Side-chain replacements in a minibinder against Xenopus laevis Cryptochrome DASH

The starting design is a 93-residue helical minibinder that rests its third and fifth helices on the photolyase/cryptochrome alpha/beta domain of Cryptochrome DASH.

Target sequence: RVIICLLRNDLRLHDNEVLHWAHRNADQIVPLYCFDPRHYVGTHYFNFPKTGPHRLKFLLESVRDLRITLKKKGSNLLLRRGKPEEVIEDLVKQLGNVSAVTLHEEATKEETDVESAVKQACTRLGIKYQTFWGSTL

Starting design: DPEIDELWRRVMKYYNKNGKKISRRVLKQTIKDFFEDDSDDFSRRLDEILNILAQMFAVSDDEEYYYSDDAFNGLSARELKDILYLVIVYFEA

This is the structural model for those sequences.
Amino acid sequence: RVIICLLRNDLRLHDNEVLHWAHRNADQIVPLYCFDPRHYVGTHYFNFPKTGPHRLKFLLESVRDLRITLKKKGSNLLLRRGKPEEVIEDLVKQLGNVSAVTLHEEATKEETDVESAVKQACTRLGIKYQTFWGSTL
Amino acid sequence: DPEIDELWRRVMKYYNKNGKKISRRVLKQTIKDFFEDDSDDFSRRLDEILNILAQMFAVSDDEEYYYSDDAFNGLSARELKDILYLVIVYFEA
């Protein structure tokens, strides 16, 4: 049995409820980080870019450090480009033995939309959607 | 996305022609040619982001590996395309 752990703003491992729960409830866990193209496009309507080059560099360094830390603990970090709900659906179909997707809940509209889309995908695929309310570290 | 598709096409020509490999030097030059920017500042910034991406997607724990000409040789076509996407976003942000 496999559990996918969608990591978004929870890029630190200390006391991570998602990873802890997944470890208890699966034979294998798949930590996943998605580079979502919607996060890198500014909008003229708000005249405010979503990501600047310094912010992007910091994000990339954080994801790199997370993967290194996971590998030291005998795991890994799967990196994908795309909308999380679409990446997860493809992975579930590829793996064929996914029992749940787990993630932390987030408060922003953008992230709440992602959560709804992931939940709908889990329902279509007949897999468990498990969340934890927690702050990103 | 026409930009990622064109850069991807250039990189994949080399990658496919050379046994599913691309050297760091050729990758860097291909990106510089795509952006039409030969300046020292662009080259320095490109090295900075490529170093982070080589570490992020690393196939080896050896620190000297991701600075080497071989840094990207173990990557899948999908991983390489994701790297190119992130480079484009970085320079267009």

On binder helix 3, I49 and I52 cover target L60, while M56 nestles among target F35, L60, V63, R64 and L79. On helix 5, Y85, L86, V89 and Y90 spread over a surface that includes target F35, P37, Y40 and L56. Binder E48, D61 and D82 form salt bridges with target K57, K71 and R81, respectively.

All structures and binding outcomes here are computed, with no experiment behind them. Each trial makes replacements in the parent sequence, meaning the best binder so far.

1. Would you expect M56→Y with A93→L to destabilise the complex? Result: Yes, it is likely destabilised severely. Neither new side chain can be placed reliably. Tyrosine may be too bulky and rigid for the site methionine fills, but replacing A93, which touches target G52, could also be responsible.

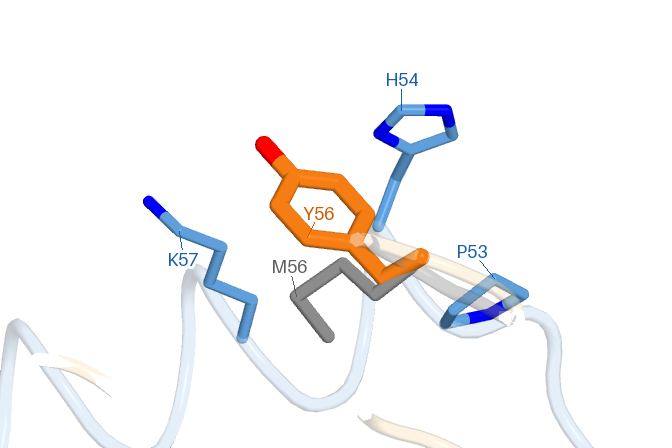
M56→Y near target P53, H54 and K57, with the old binder overlaid on the new pose, the old side chain gray, the new one orange and target residues blue. Here and below, any dashes link polar atoms that lie close in one sampled model; a bond that most other predictions lack is treated as absent in the text.

2. Does F57→V with D61→Y improve complementarity at the interface? Result: No, predicted binding worsens greatly. In the parent sequence, F57 lies against target L79 and D61 pairs with target K71. Giving up both a ring and a charge may be costly, though the new pose is too uncertain to show why.

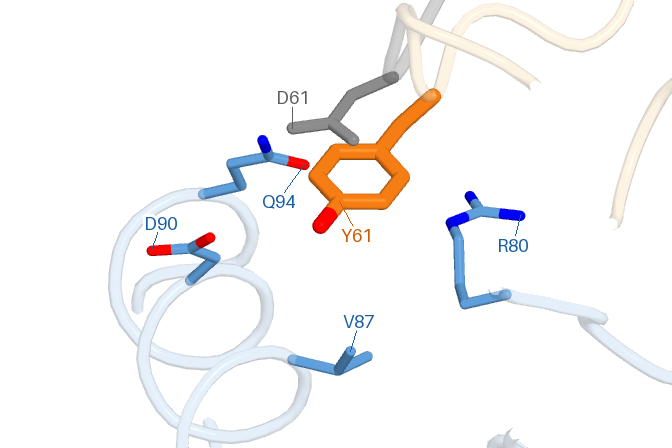
D61→Y near target R80, V87, D90 and Q94, with the old binder overlaid on the new pose.

3. Is binding lower or higher after A58→V with V59→D? Result: Slightly higher, by prediction. A58 only grazes the target, whereas V58 makes a backbone hydrogen bond with target R67. Position 59, previously without a stable partner, forms salt bridges with target R67 and K71. Binder Q55 also gains a backbone hydrogen bond, but D61 loses its bridge to target K71, which may limit the benefit. Both replacements are carried forward.

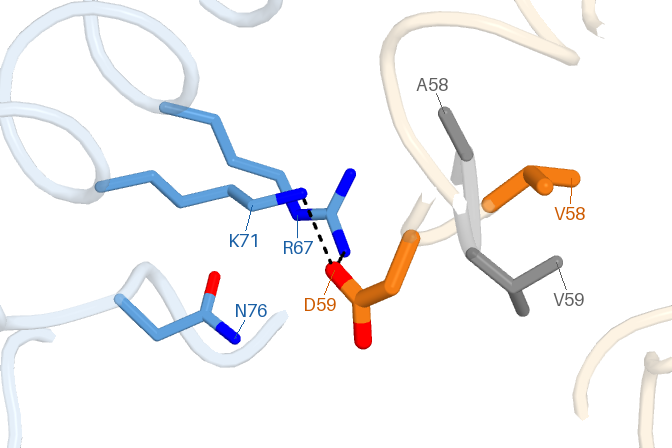
A58→V and V59→D beside target R67, K71 and N76.

4. Is Y85→W with A93→Q a help, a hindrance or neither? Result: A help to predicted binding. Y85 touches target P37 and R81 in this parent sequence, and W85 extends to target F35 and Y40 as well. Q93 keeps alanine's contact with target P53 but leaves target G52. The broader ring plausibly suits this aromatic patch, although its effect is not isolated. Both replacements join the parent sequence.

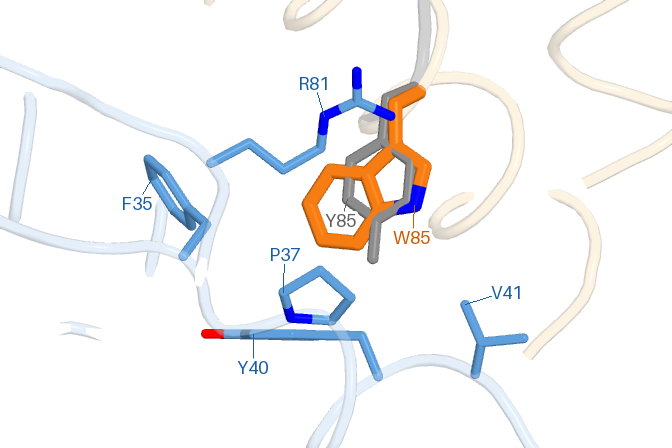
Y85→W among target F35, P37, Y40, V41 and R81.

5. How does D59→Y with V89→M change affinity? Result: It is predicted to lower it. Y59 leans on target I68 and K71 in place of aspartate's salt bridges, and nearby backbone hydrogen bonds to target R67 disappear. M89 retains valine's contact with target Y40 but loses target L56. Either loss could matter, and the parent sequence stands.

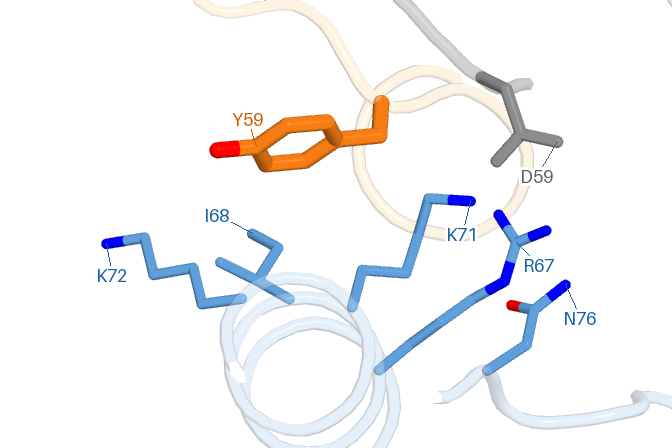
D59→Y beside target R67, I68 and K71.

6. Should M56→T with W85→F destabilise the complex? Result: Yes, the modelled complex is less stable. The short, polar T56 still reaches target V63 and R64 but misses target F35, L60 and L79. F85 also lacks tryptophan's contact with target F35. Poorer cover of this hydrophobic surface is a likely cause, and neither replacement is kept.

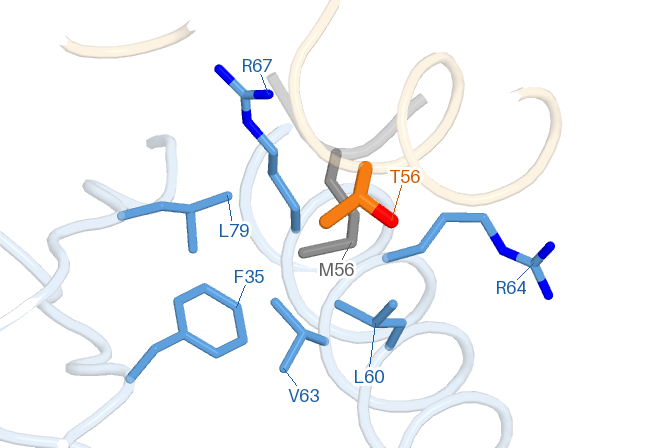
M56→T among target F35, L60, V63, R64, R67 and L79.

7. Does D82→Q with Q93→Y improve the fit to the target? Result: No, computed binding is far worse. Q82 exchanges the salt bridge with target R81 for packing and a hydrogen bond to its backbone. Position 93 trades contact with target P53 for a backbone hydrogen bond to target G52. The lost charge may matter because binder R78 and K81 already lie close to the target's positive R80 and R81. The parent sequence is retained.

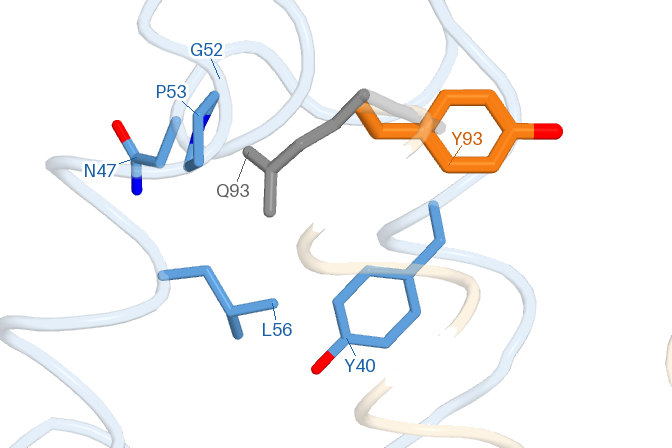
Q93→Y near target Y40, G52, P53 and L56.

8. Is binding lower or higher after R45→M with W85→V? Result: Lower, as modelled. M45 gives up only a faint contact with target P53, while V85 loses target F35 and Y40. Binder F57 and D82 now touch target F35, but M56 no longer does. The missing ring seems the likelier cause, and the pair is dropped.

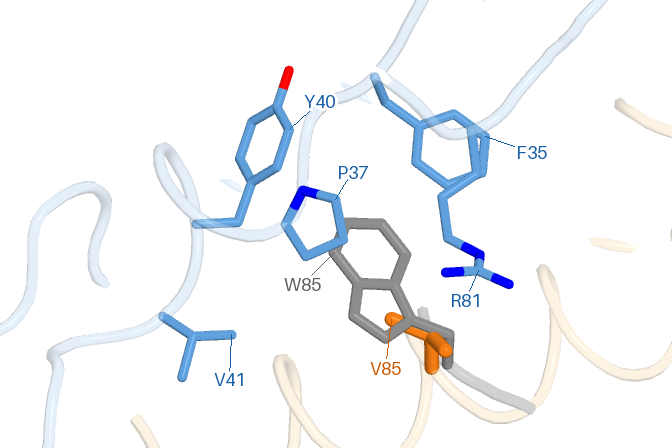
W85→V beside target F35, P37, Y40 and R81.

9. What is your verdict on I52→Q with D82→L: help, hindrance or neither? Result: A predicted hindrance. Q52 hydrogen-bonds to the backbone of target K57 but loses isoleucine's contact with target E61. L82 packs broadly, including against target F35 and L79, yet cannot form the salt bridge with target R81. Binder E48 loses its bridge too. The added packing apparently fails to compensate, so the parent sequence stays.

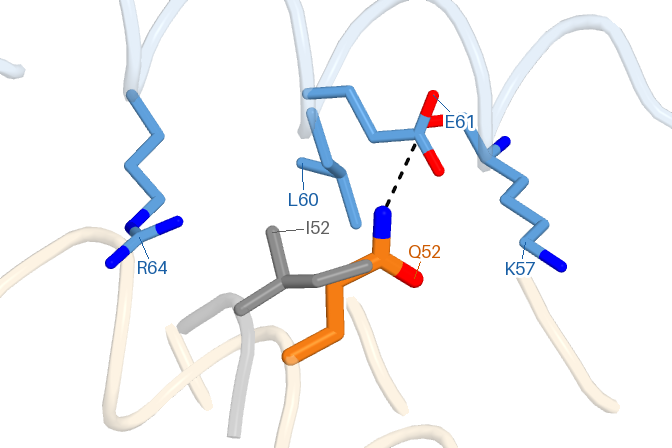
I52→Q beside target K57, L60, E61 and R64.

10. How does M56→I with E63→G change affinity? Result: Expected affinity falls. I56 preserves most of methionine's contacts but not the one with target F35. Position 63 has no lasting target contact before or after, though glycine could loosen binder helix 4. Neither replacement is adopted.

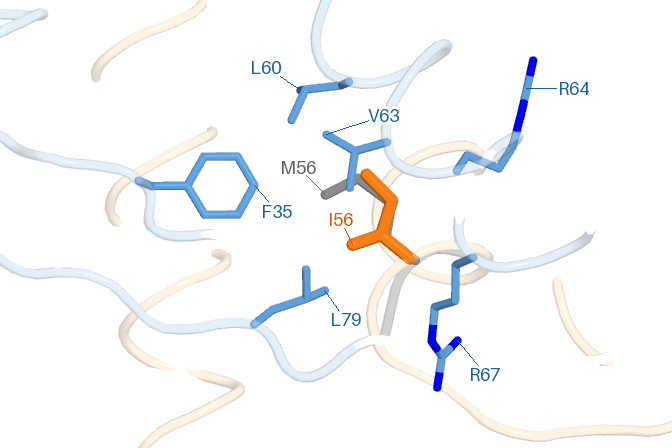
M56→I among target F35, L60, V63, R64, R67 and L79.

11. Would you expect R45→V with Q93→S to destabilise the complex? Result: No, predicted stability stays about the same. V45 loses arginine's glancing contact with target P53, and S93 merely brushes that proline, where glutamine rests against it. These contacts seem to contribute little. The parent sequence is unchanged.

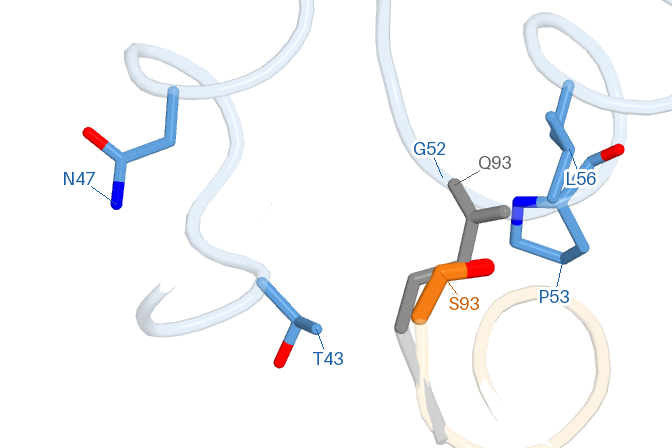
Q93→S near target T43, G52 and P53.

12. Does I4→L with F57→Y improve complementarity? Result: Yes, predicted binding improves slightly. L4 skims target R81 as isoleucine does, and Y57 keeps phenylalanine's contact with target L79. Elsewhere, binder D82 adds packing against target R81 and M56 loses target V63. These contacts do not clearly explain the gain. Both replacements are carried forward.

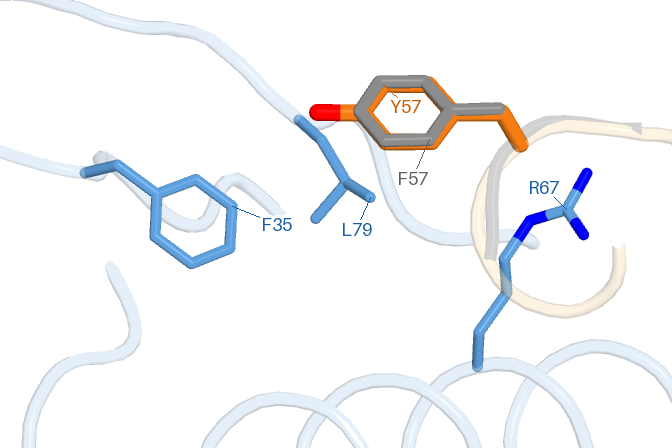
F57→Y beside target F35, R67 and L79.

13. Is binding lower or higher after R45→M with V58→W? Result: Neither; the prediction is essentially the same. M45 sits more fully on target P53 than arginine does. W58 keeps valine's backbone hydrogen bond, adds another with target K71 and touches target I68. However, binder Q55 and D59 lose their bonds to target R67, perhaps cancelling the gains. The parent sequence stands.

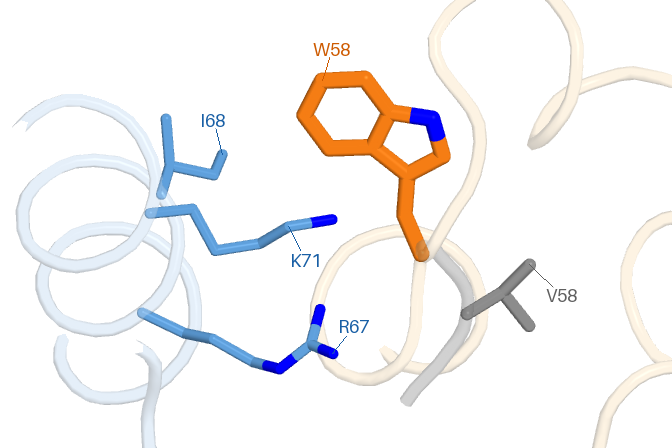
V58→W beside target R67, I68 and K71.

14. Does I49→A with M56→I help, hinder or do neither? Result: Neither, really, for computed binding. A49 withdraws from target L60 and I56 again misses target F35, while binder L53 gains contact with target L60. Isoleucine thus seems tolerable at 56, which casts suspicion on E63→G in trial 10, although the parent sequences differ. The pair is not kept.

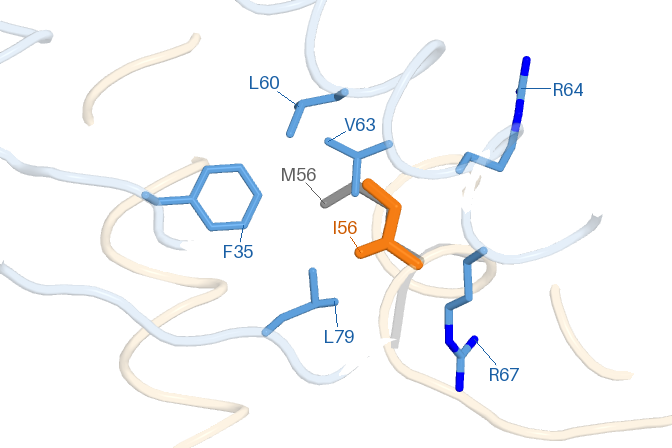
M56→I with target F35, L60, V63, R64, R67 and L79 around it.

15. How does Y57→W with W85→F change affinity? Result: It is expected to stay about the same. W57 remains on target L79 and adds a backbone hydrogen bond with target R67. F85 loses target F35 but holds target P37, Y40 and R81. Phenylalanine may suffice here, pointing to M56→T in trial 6, or W57 may offset a loss. The parent sequence is retained.

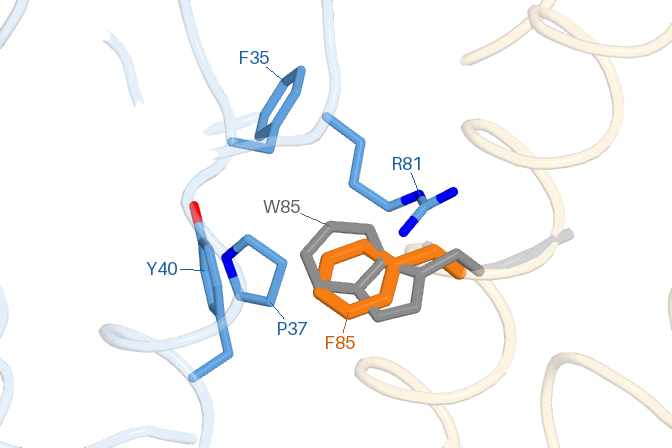
W85→F among target F35, P37, Y40 and R81.

The best design overall comes from trial 12 and is predicted to bind far better than the start. It carries I4→L, F57→Y, A58→V, V59→D, Y85→W and A93→Q.

Final design: DPELDELWRRVMKYYNKNGKKISRRVLKQTIKDFFEDDSDDFSRRLDEILNILAQMYVDSDDEEYYYSDDAFNGLSARELKDILWLVIVYFEQ

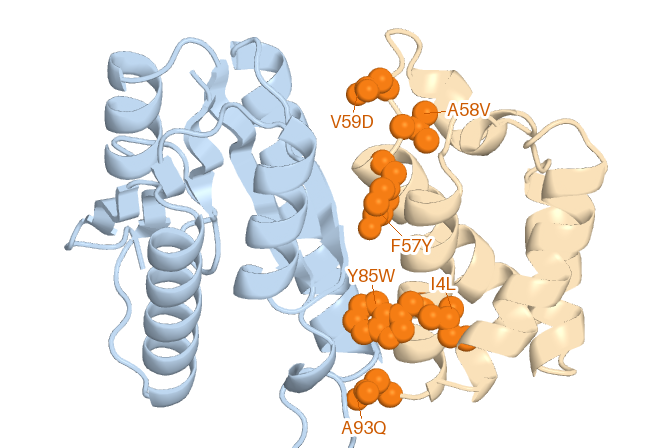
The final complex, with the target pale blue, the binder pale orange and side chains that differ from the start as orange spheres.

The predictions favor a binder that covers the target's hydrophobic surface around F35, L60 and L79 and meets its basic rim with acids. Because replacements come in pairs, each positional preference is an inference. In the binder's hydrophobic face, they favor methionine at 56, with isoleucine possibly tolerated, and aromatic rings at 57 and 85, supported by I52, L86, V89 and Y90. At the rim, they favor aspartate at 59, facing target R67 and K71, and at 82, facing target R81.

Binder positions 45, 49, 58 and 93 accept some variation. The changes to avoid are those seen only in poorer predictions, chiefly tyrosine or threonine at 56, valine at 57 or 85, and removal of the charge at 59 or 82, even in exchange for more packing.